# Fitting a nanobody to a dithiol-disulfide isomerase

The surface this nanobody covers is mostly helical, with a few loop residues alongside, and it mixes hydrophobic side chains with charged ones. It belongs to a dithiol-disulfide isomerase from Lacticaseibacillus, of which the sequence here may be a single domain.

Target: MLELFLFINPIGSRCREAELIVQRLSSELTQKISLRFVPLVNFKVIDQYMADAHLDSHNLALRNQLFDTAYQLAVDYKAAQFQGNQKARKLLIMEQAHMTIPVAPYDQETAYECLEAVGFDLDAFRDDRRREEMHHCLASDQAIAVEMGITKTPAVVIMNSASAGDGLRLGNLKSYERFKSVVQKIITQPEIQPSKDLFHVLQ

Starting nanobody: DVQLQESGGGLVQAGGSLRLSCAASGSTYPIEIMGWWRQAPGKEREFVARILGTGSAKLADSVKGRFTISIDSAENTLALQMNRLKPEDTAVYYCFAVAFSDYWGQGTQVTVSS

Predicted complex (target, then binder):
């Protein structure tokens, strides 16, 4: 079985694009793929976002606001997973449309409109979001990223559970068709560890 | 990817009404939001209204009670009904949509004379 990890900055527009590409592929392939979003919220990720957007990272107020928006979106995602991973992915993508294009302060009223639109149990979501373990869930995501050597977002790691390799790491997603071609090649070669050449082609 | 075509702008006297329309086409990804921003001469663009696919709408405080936003899902057309127009509403009105990324129309001029 293939496992796809998508490491994301919740406020990154290229990350939302990658989420859409990966989610579309997951819904269109006939083969089962385990898809997991891994939100990364730390100041290194925020500083890279600010550099890419030509924003001054010495603007501490803006830097803290961007961090808070990213953090709140990540907590929403982790809490939403208790009601299903596919619903949680839909929620994150919808919230990002409202609050990260362009990036704005996190707005709880907007978040609840998105939860209703996707069809969440709001009382259950509220309870799950308040759990102290939310910090642990986010810390665990950071640990996974460190273990897999993830330094930039978006990043895709494809792992084959039948293979004893480190998995294949892919960079920025630019095209649905290109990404689909790569994943299909990996599926058709299940006995062979994915080639590092695929990593270079997608970068 | 998404093409947006605005229509319905024009010149109207204060207190009058206009209805703006925006047709969306070409989207491969679900459109999460459609809405309107406006830009008066010498000012930055400002939010006017947006609507989700569920029909949930949000309007700027300056237009609440006067403007209504709606979507015709059969025609995939966004509308902005603007009533009790004021000279302050004079601007270029831009349709926007969020799908794969954000997309903007060319804009339609609304002029409200006193």
């Amino acid at each position: 079985m293939l496992e796809l990890f998508l490491f994301i900055n919740p406020i990154g527009s290229r990350c939302r694009e990658a989420e859409l590409i990966v989610q579309r592929l997951s819904s269109e392939l006939t083969q089962k793929i385990s898809l997991r979003f891994v939100p990364l919220v730390n100041f290194k990720v925020i500083d890279q976002y600010m550099a890419d957007a030509h924003l001054d990272s010495h603007n501490l107020a803006l830097r803290n606001q961007l961090f808070d928006t990213a953090y709140q979106l990540a907590v929403d995602y982790k809490a939403a997973q208790f009601q299903g991973n596919q619903k949680a992915r839909k929620l994150l993508i919808m919230e990002q449309a409202h609050m990260t294009i362009p990036v704005a302060p996190y707005d709880q009223e907007t978040a609840y409109e998105c939860l209703e639109a996707v069809g969440f149990d709001l009382d259950a979501f509220r309870d799950d979001r308040r759990r102290e373990e939310m910090h642990h869930c986010l810390a665990s995501d950071q640990a996974i990223a460190v273990e897999m050597g993830i330094t930039k977002t978006p990043a895709v790691v494809i792992m084959n559970s039948a293979s004893a390799g480190d998995g294949l790491r892919l960079g920025n997603l630019k095209s649905y068709e290109r990404f689909k071609s790569v994943v299909q090649k990996i599926i058709t070669q299940p006995e062979i560890q994915p080639s590092k050449d695929l990593f270079h082609v997608l970068q | 990817d998404v093409q947006l075509q605005e229509s319905g702008g024009g010149l109207v006297q204060a207190g009058g009404s206009l209805r703006l329309s925006c047709a969306a086409s070409g989207s491969t990804y679900p459109i999460e939001i459609m809405g309107w921003w406006r830009q008066a001469p010498g000012k930055e663009r400002e939010f006017v209204a947006r609507i989700l696919g569920t029909g949930s709408a949000k309007l700027a405080d300056s237009v609440k009670g006067r403007f209504t936003i709606s979507i015709d899902s059969a025609e995939n057309t966004l509308a902005l009904q603007m009533n009790r127009l004021k000279p302050e509403d004079t601007a270029v009105y831009y349709c926007f949509a969020v799908a794969f990324s954000d997309y903007w129309g060319q804009g339609t001029q609304v002029t409200v004379s006193s």

Numbering runs sequentially along each chain and follows no antibody scheme. The target's helices supply R16, E17, L20, I21, R24, I93, M94, A97, H98, T110, E113, C114, A117 and Y176, while its loops add I101, P102 and D107.

Every structure, and every rise, fall or standstill in affinity, is a computed estimate and not a measurement. Each mutant is built from and compared with the reference, the best design so far. The first reference is the starting nanobody, which cannot be placed reliably on the target.

## L52M

Predicted affinity increases greatly with L52M in the binder's CDR2. The nanobody now has a defined pose, with M52 lying against target H98 and E113. There are no reliable earlier contacts to compare, but flexible, unbranched methionine plausibly follows this surface better than leucine. This mutant becomes the reference.

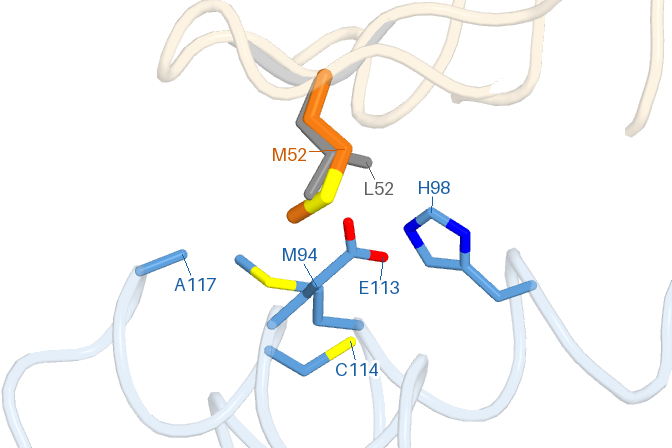
L52M near target M94, H98, E113 and C114, with the old side chain gray, the new one orange and target residues blue. These views use one predicted model apiece and draw its polar contacts as dashes; a bond that most other predictions lack is treated as absent in the text.

## Y29F+F100Y

Combining Y29F in CDR1 with F100Y in CDR3 sharply decreases predicted affinity. In the reference, Y29 rests on target L20 and R24, while F100 covers target E17, L20 and I21 and hydrogen-bonds through its backbone to target R16. With a hydroxyl removed from one ring and added to the other, no dependable pose remains. Neither swap can be blamed alone here, and neither is kept.

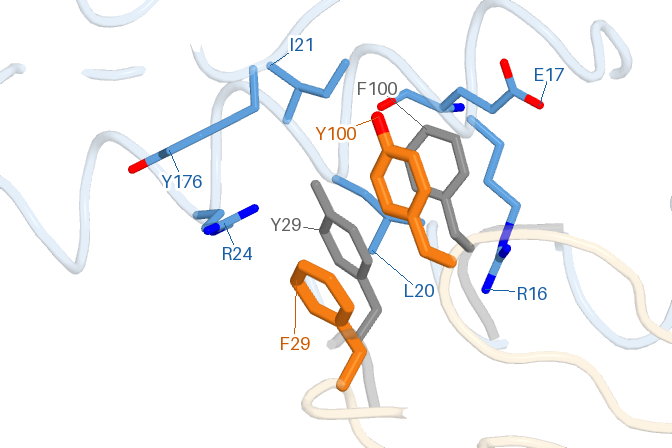
Y29F+F100Y overlaid on the reference pose, near target R16, E17, L20, I21 and R24.

## I33K+S56A

With I33K in CDR1 and S56A in CDR2, predicted affinity increases. I33 simply lies against target A97 and H98. K33 keeps the H98 contact and hydrogen-bonds to the target backbone at A97 and I101, as suits a long carbon chain tipped with an amine. A56 gives up serine's hydrogen bond to target E113 and only grazes it.

Elsewhere, Y29 gains a hydrogen bond to target R24 and the E32 backbone gains one to target H98, while F100 loses its bond to target R16. The two swaps' contributions cannot be separated here. Both enter the reference.

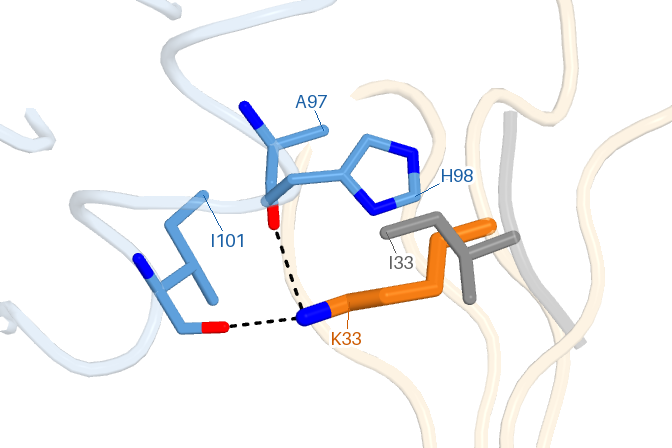
I33K beside target A97, H98 and I101.

## Y29E+K58R

A large decrease in predicted affinity follows Y29E paired with K58R in CDR2. E29 loses tyrosine's contacts with target L20 and R24, and binder E32 leaves target M94. R58 retains lysine's salt bridge to target D107 and hydrogen bond to T110, and adds bridges to E109 and E113. Binder W37 also meets target P102, and F100 regains its bond to target R16. New contacts evidently need not make a better design, and the reference stands.

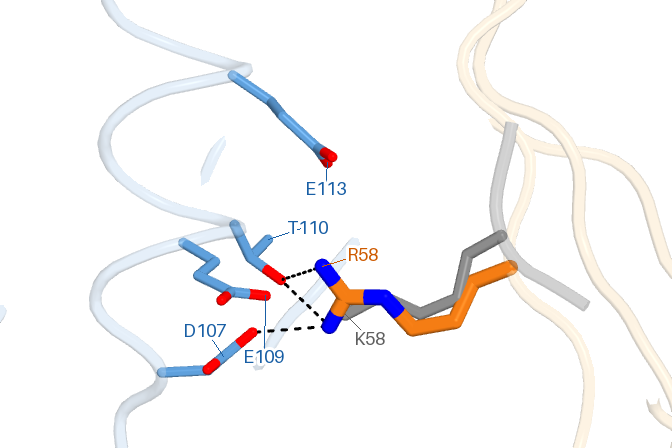
K58R among target D107, E109, T110 and E113.

## K58H+F100Y

Predicted affinity decreases steeply for K58H+F100Y. The mutant cannot be placed with confidence, so its contacts are unknown. Histidine, shorter and mostly neutral, may fail to replace lysine's salt bridge to target D107, but the altered ring at position 100 could also be responsible. Both swaps are dropped.

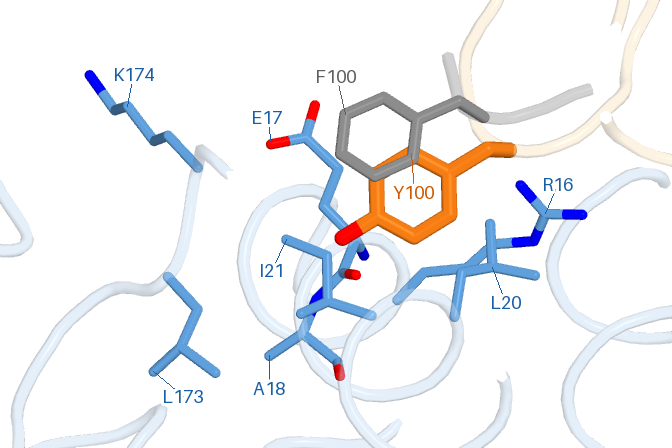
F100Y superimposed on the reference pose, with target R16, E17, L20, I21 and K174.

## R50Y+F100Y

R50Y in CDR2, together with F100Y, greatly decreases predicted affinity. The reference's R50 lies along target H98 and forms a salt bridge with E113, which tyrosine has no charge to reproduce. Again there is no trustworthy pose, and the presence of F100Y prevents a verdict on R50Y. The reference is unchanged.

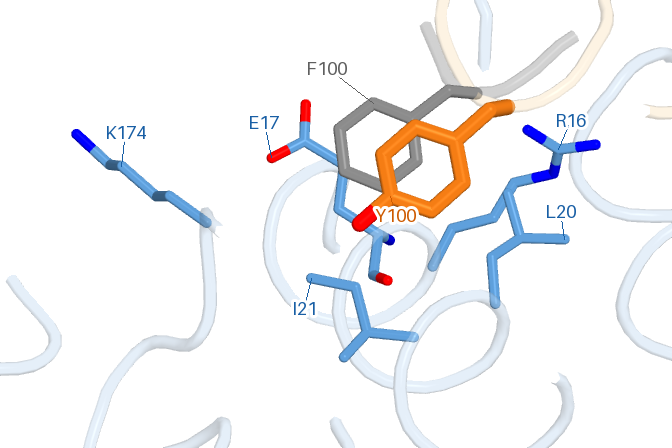
F100Y laid onto the reference pose, beside target R16, E17, L20, I21 and K174.

## F100S

The single swap F100S brings a large decrease in predicted affinity. Phenylalanine spreads across target E17, L20 and I21, whereas the serine mutant has no settled pose and is discarded. A small polar side chain probably cannot cover this largely hydrophobic patch.

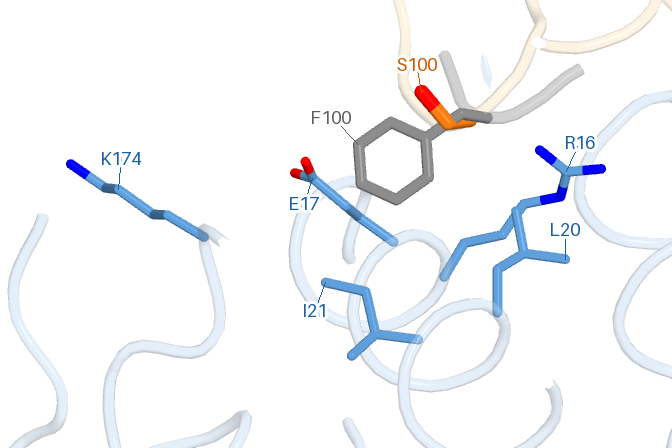
F100S with target R16, E17, L20, I21 and K174.

## K58R

On its own, K58R leaves predicted affinity about the same. Arginine preserves the links to target D107 and T110, leans on E109 and adds salt bridges to E109 and E113. Surface salt bridges often yield little because the charges must give up water, which may apply here. K58 stays. This result also points to Y29E as the likely cause of the loss in Y29E+K58R.

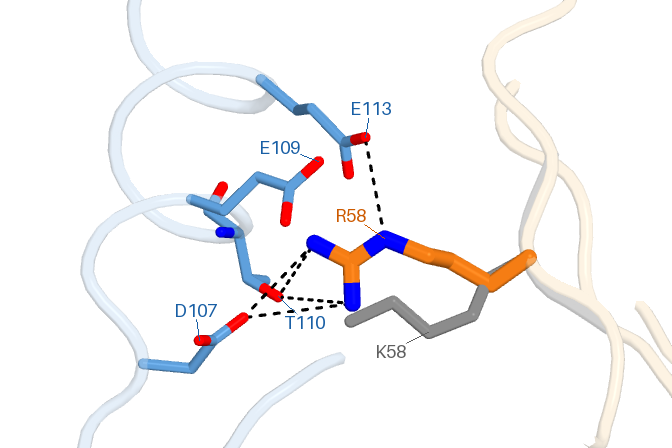
K58R facing target D107, E109, T110 and E113.

## M52L

Predicted affinity decreases when M52L restores the original leucine. In the current reference, M52 reaches target H98, E113 and C114, but L52 touches only H98. Binder Y29 also loses its hydrogen bond to target R24, and E32 its contact with target M94. This supports the idea that methionine's reach matters, and M52 is retained.

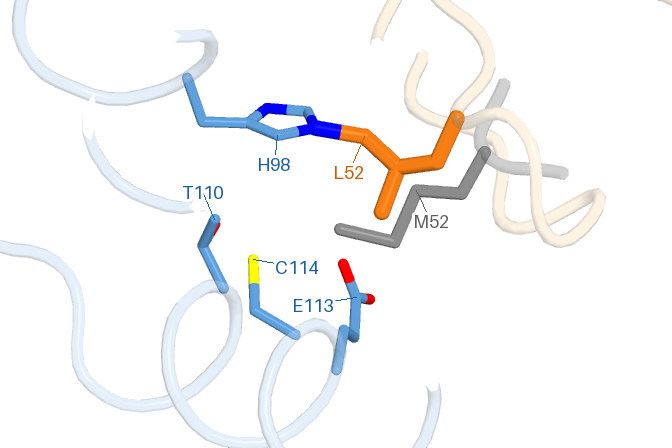
M52L next to target H98, T110, E113 and C114.

## T54H

T54H in CDR2 makes no appreciable difference to predicted affinity. Both side chains sit against target A117, and histidine adds a hydrogen bond to its backbone. That bond may merely replace one with water. The reference keeps T54.

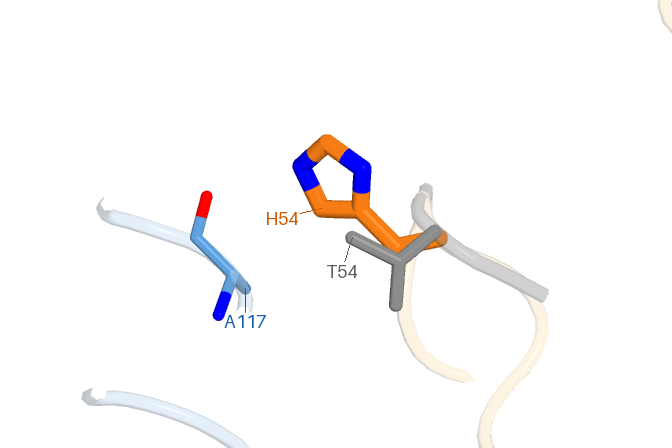
T54H beside target A117.

## R50T+F100L

The pair R50T+F100L decreases predicted affinity. T50 makes no lasting contact, giving up arginine's hold on target H98 and E113. L100 still meets target E17 and L20 but misses I21, and target M94 now touches binder M52 instead of E32. Either swap could account for the loss, and neither is kept. The pose survives, however, which suggests that leucine partly fills phenylalanine's hydrophobic role.

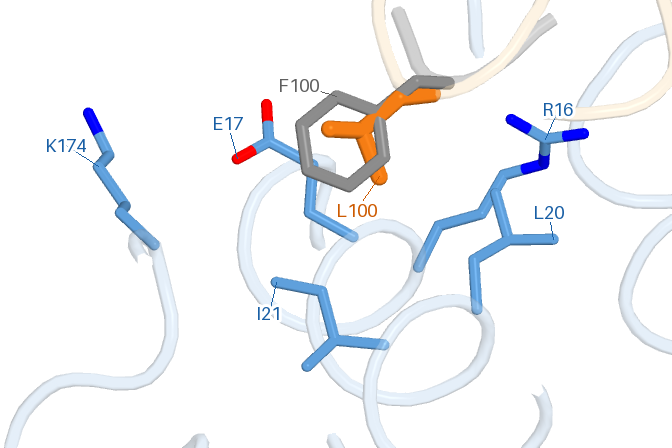
F100L near target R16, E17, L20, I21 and K174.

## F100Y

F100Y alone sharply decreases predicted affinity. One added hydroxyl on the ring that covers target E17, L20 and I21 is enough to leave the pose undefined. It may be crowded, or buried without a partner. This swap could by itself explain the losses of the double mutants containing it, so they say little about Y29F, K58H or R50Y. F100 stays.

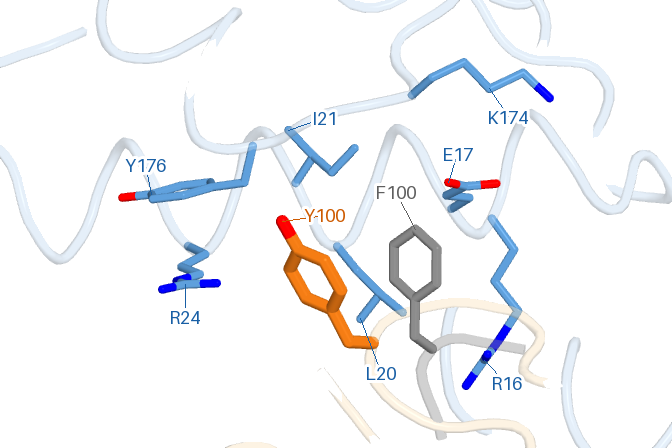
F100Y amid target E17, L20, I21, K174 and Y176.

## V98T

Predicted affinity decreases with V98T in CDR3. Valine touches target A97 and I101, while threonine keeps only A97. The binder's E32 backbone also loses its bond to target H98, although M52 gains contact with target M94. Since valine and threonine are nearly the same shape, the likely problem is a polar group on a nonpolar surface. The swap is not kept.

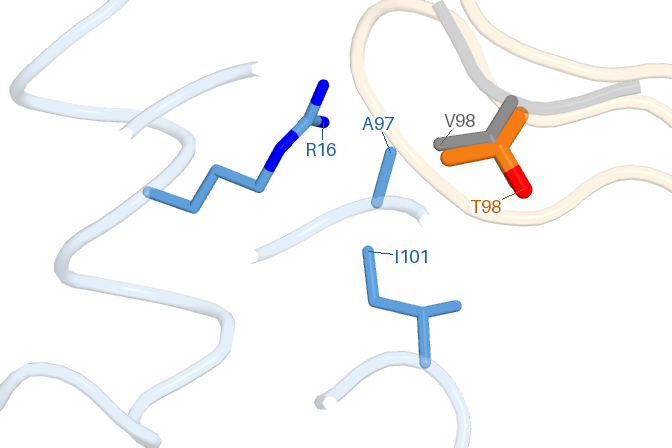
V98T with target R16, A97 and I101.

## V98Y

V98Y causes a large decrease in predicted affinity. Where valine fits against target A97 and I101, tyrosine yields no reliable placement, perhaps because its ring is too bulky. Taken with threonine, this suggests a position suited to something both compact and nonpolar. V98 remains.

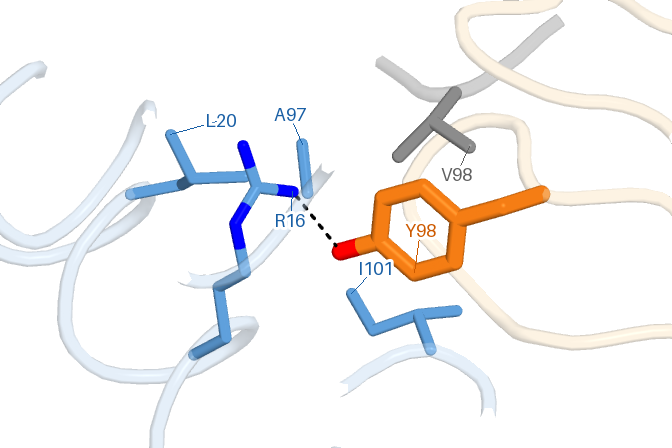
V98Y near target R16, L20, A97 and I101.

## F100W

For F100W, predicted affinity decreases greatly. The modelled fit over target E17, L20 and I21 gives way to an uncertain pose. Tryptophan is aromatic too, so its larger size or its polar ring nitrogen is the probable obstacle. The reference holds.

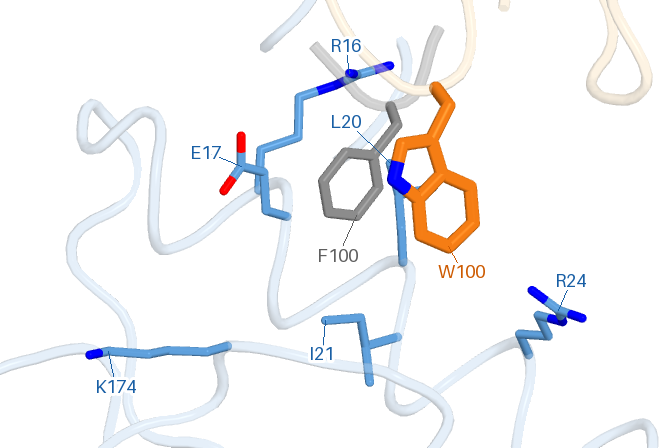
F100W beside target R16, E17, L20, I21, R24 and K174.

## K33G

Removing the side chain with K33G decreases predicted affinity. The hydrogen bonds to the target backbone at A97 and I101 vanish, and glycine scarcely brushes H98. Binder E32 and R50 lose contact with target M94 and H98, respectively. New contacts from W37 to target P102 and from R50 to target T110 do not compensate. Lysine's bonds appear useful, although glycine may also loosen the loop. K33 is kept.

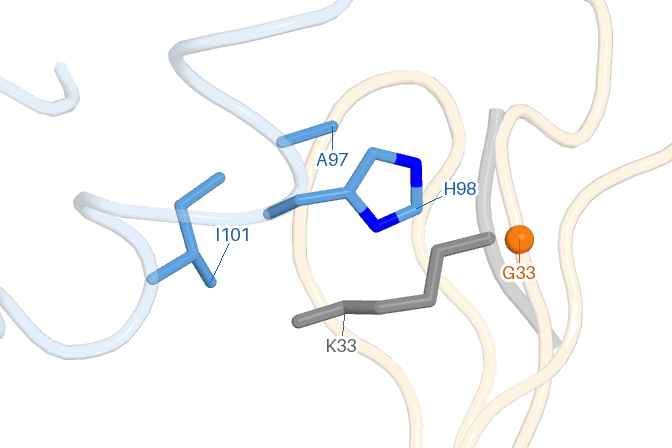
K33G next to target A97, H98 and I101.

## G53P

Predicted affinity increases with G53P in CDR2. Neither residue touches the target consistently, so contacts do not explain the gain. Proline restricts the backbone and may hold the loop, including neighbouring M52, in a suitable shape. This mutant becomes the reference.

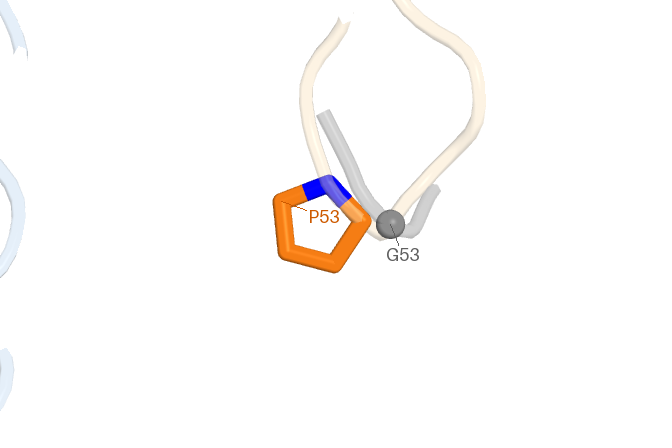
G53P, with no target residue near enough to draw.

## F100A

F100A steeply decreases predicted affinity. Without the ring that spans target E17, L20 and I21, the nanobody has no well-defined position. Alanine is nonpolar yet fares much like serine, implying that this site needs bulk as well as hydrophobicity. The swap is discarded.

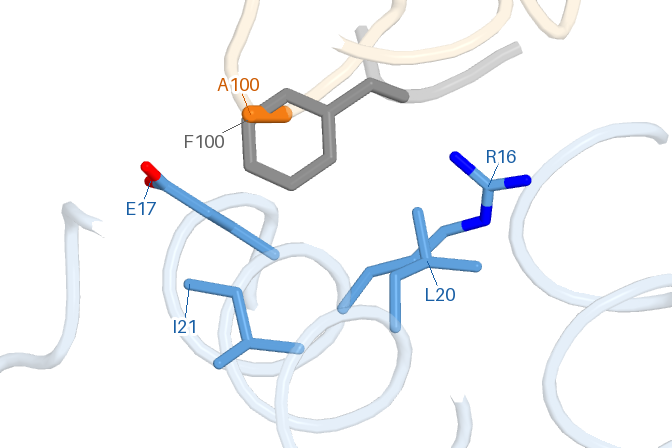
F100A with target R16, E17, L20 and I21.

## The resulting design

The best design overall is L52M+I33K+S56A+G53P. Its predicted affinity is far higher than that of the start, and its interface is modelled with confidence.

Final nanobody: DVQLQESGGGLVQAGGSLRLSCAASGSTYPIEKMGWWRQAPGKEREFVARIMPTGAAKLADSVKGRFTISIDSAENTLALQMNRLKPEDTAVYYCFAVAFSDYWGQGTQVTVSS

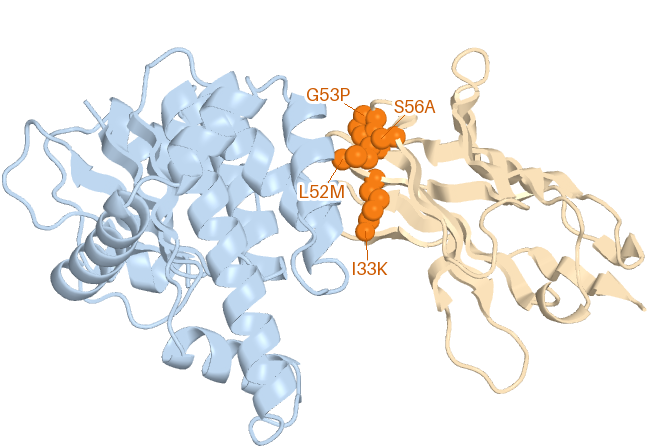
The whole final complex, with the target pale blue, the binder pale orange and side chains that differ from the start as orange spheres.

## What this target wants from a binder

In CDR3, the predictions favor closely sized hydrophobic side chains: phenylalanine at 100 over target E17, L20 and I21, and valine at 98 against target A97 and I101. In CDR1, they favor lysine at 33 to reach the target backbone, and probably tyrosine at 29 on target L20 and R24.

In CDR2, they favor methionine at 52, which in the final model spans target M94, H98, E113 and C114, with proline beside it at 53. Binder R50 and K58 pair with target E113 and D107, respectively, although R50 is never changed alone. Arginine serves about equally well at 58, as does histidine for threonine at 54.

The predictions argue against shrinking, enlarging or adding a hydroxyl to F100, against polar or bulky residues at 98, against leucine at 52 or glycine at 33, and probably against glutamate at 29. They favor preserving these close fits over simply adding salt bridges and hydrogen bonds.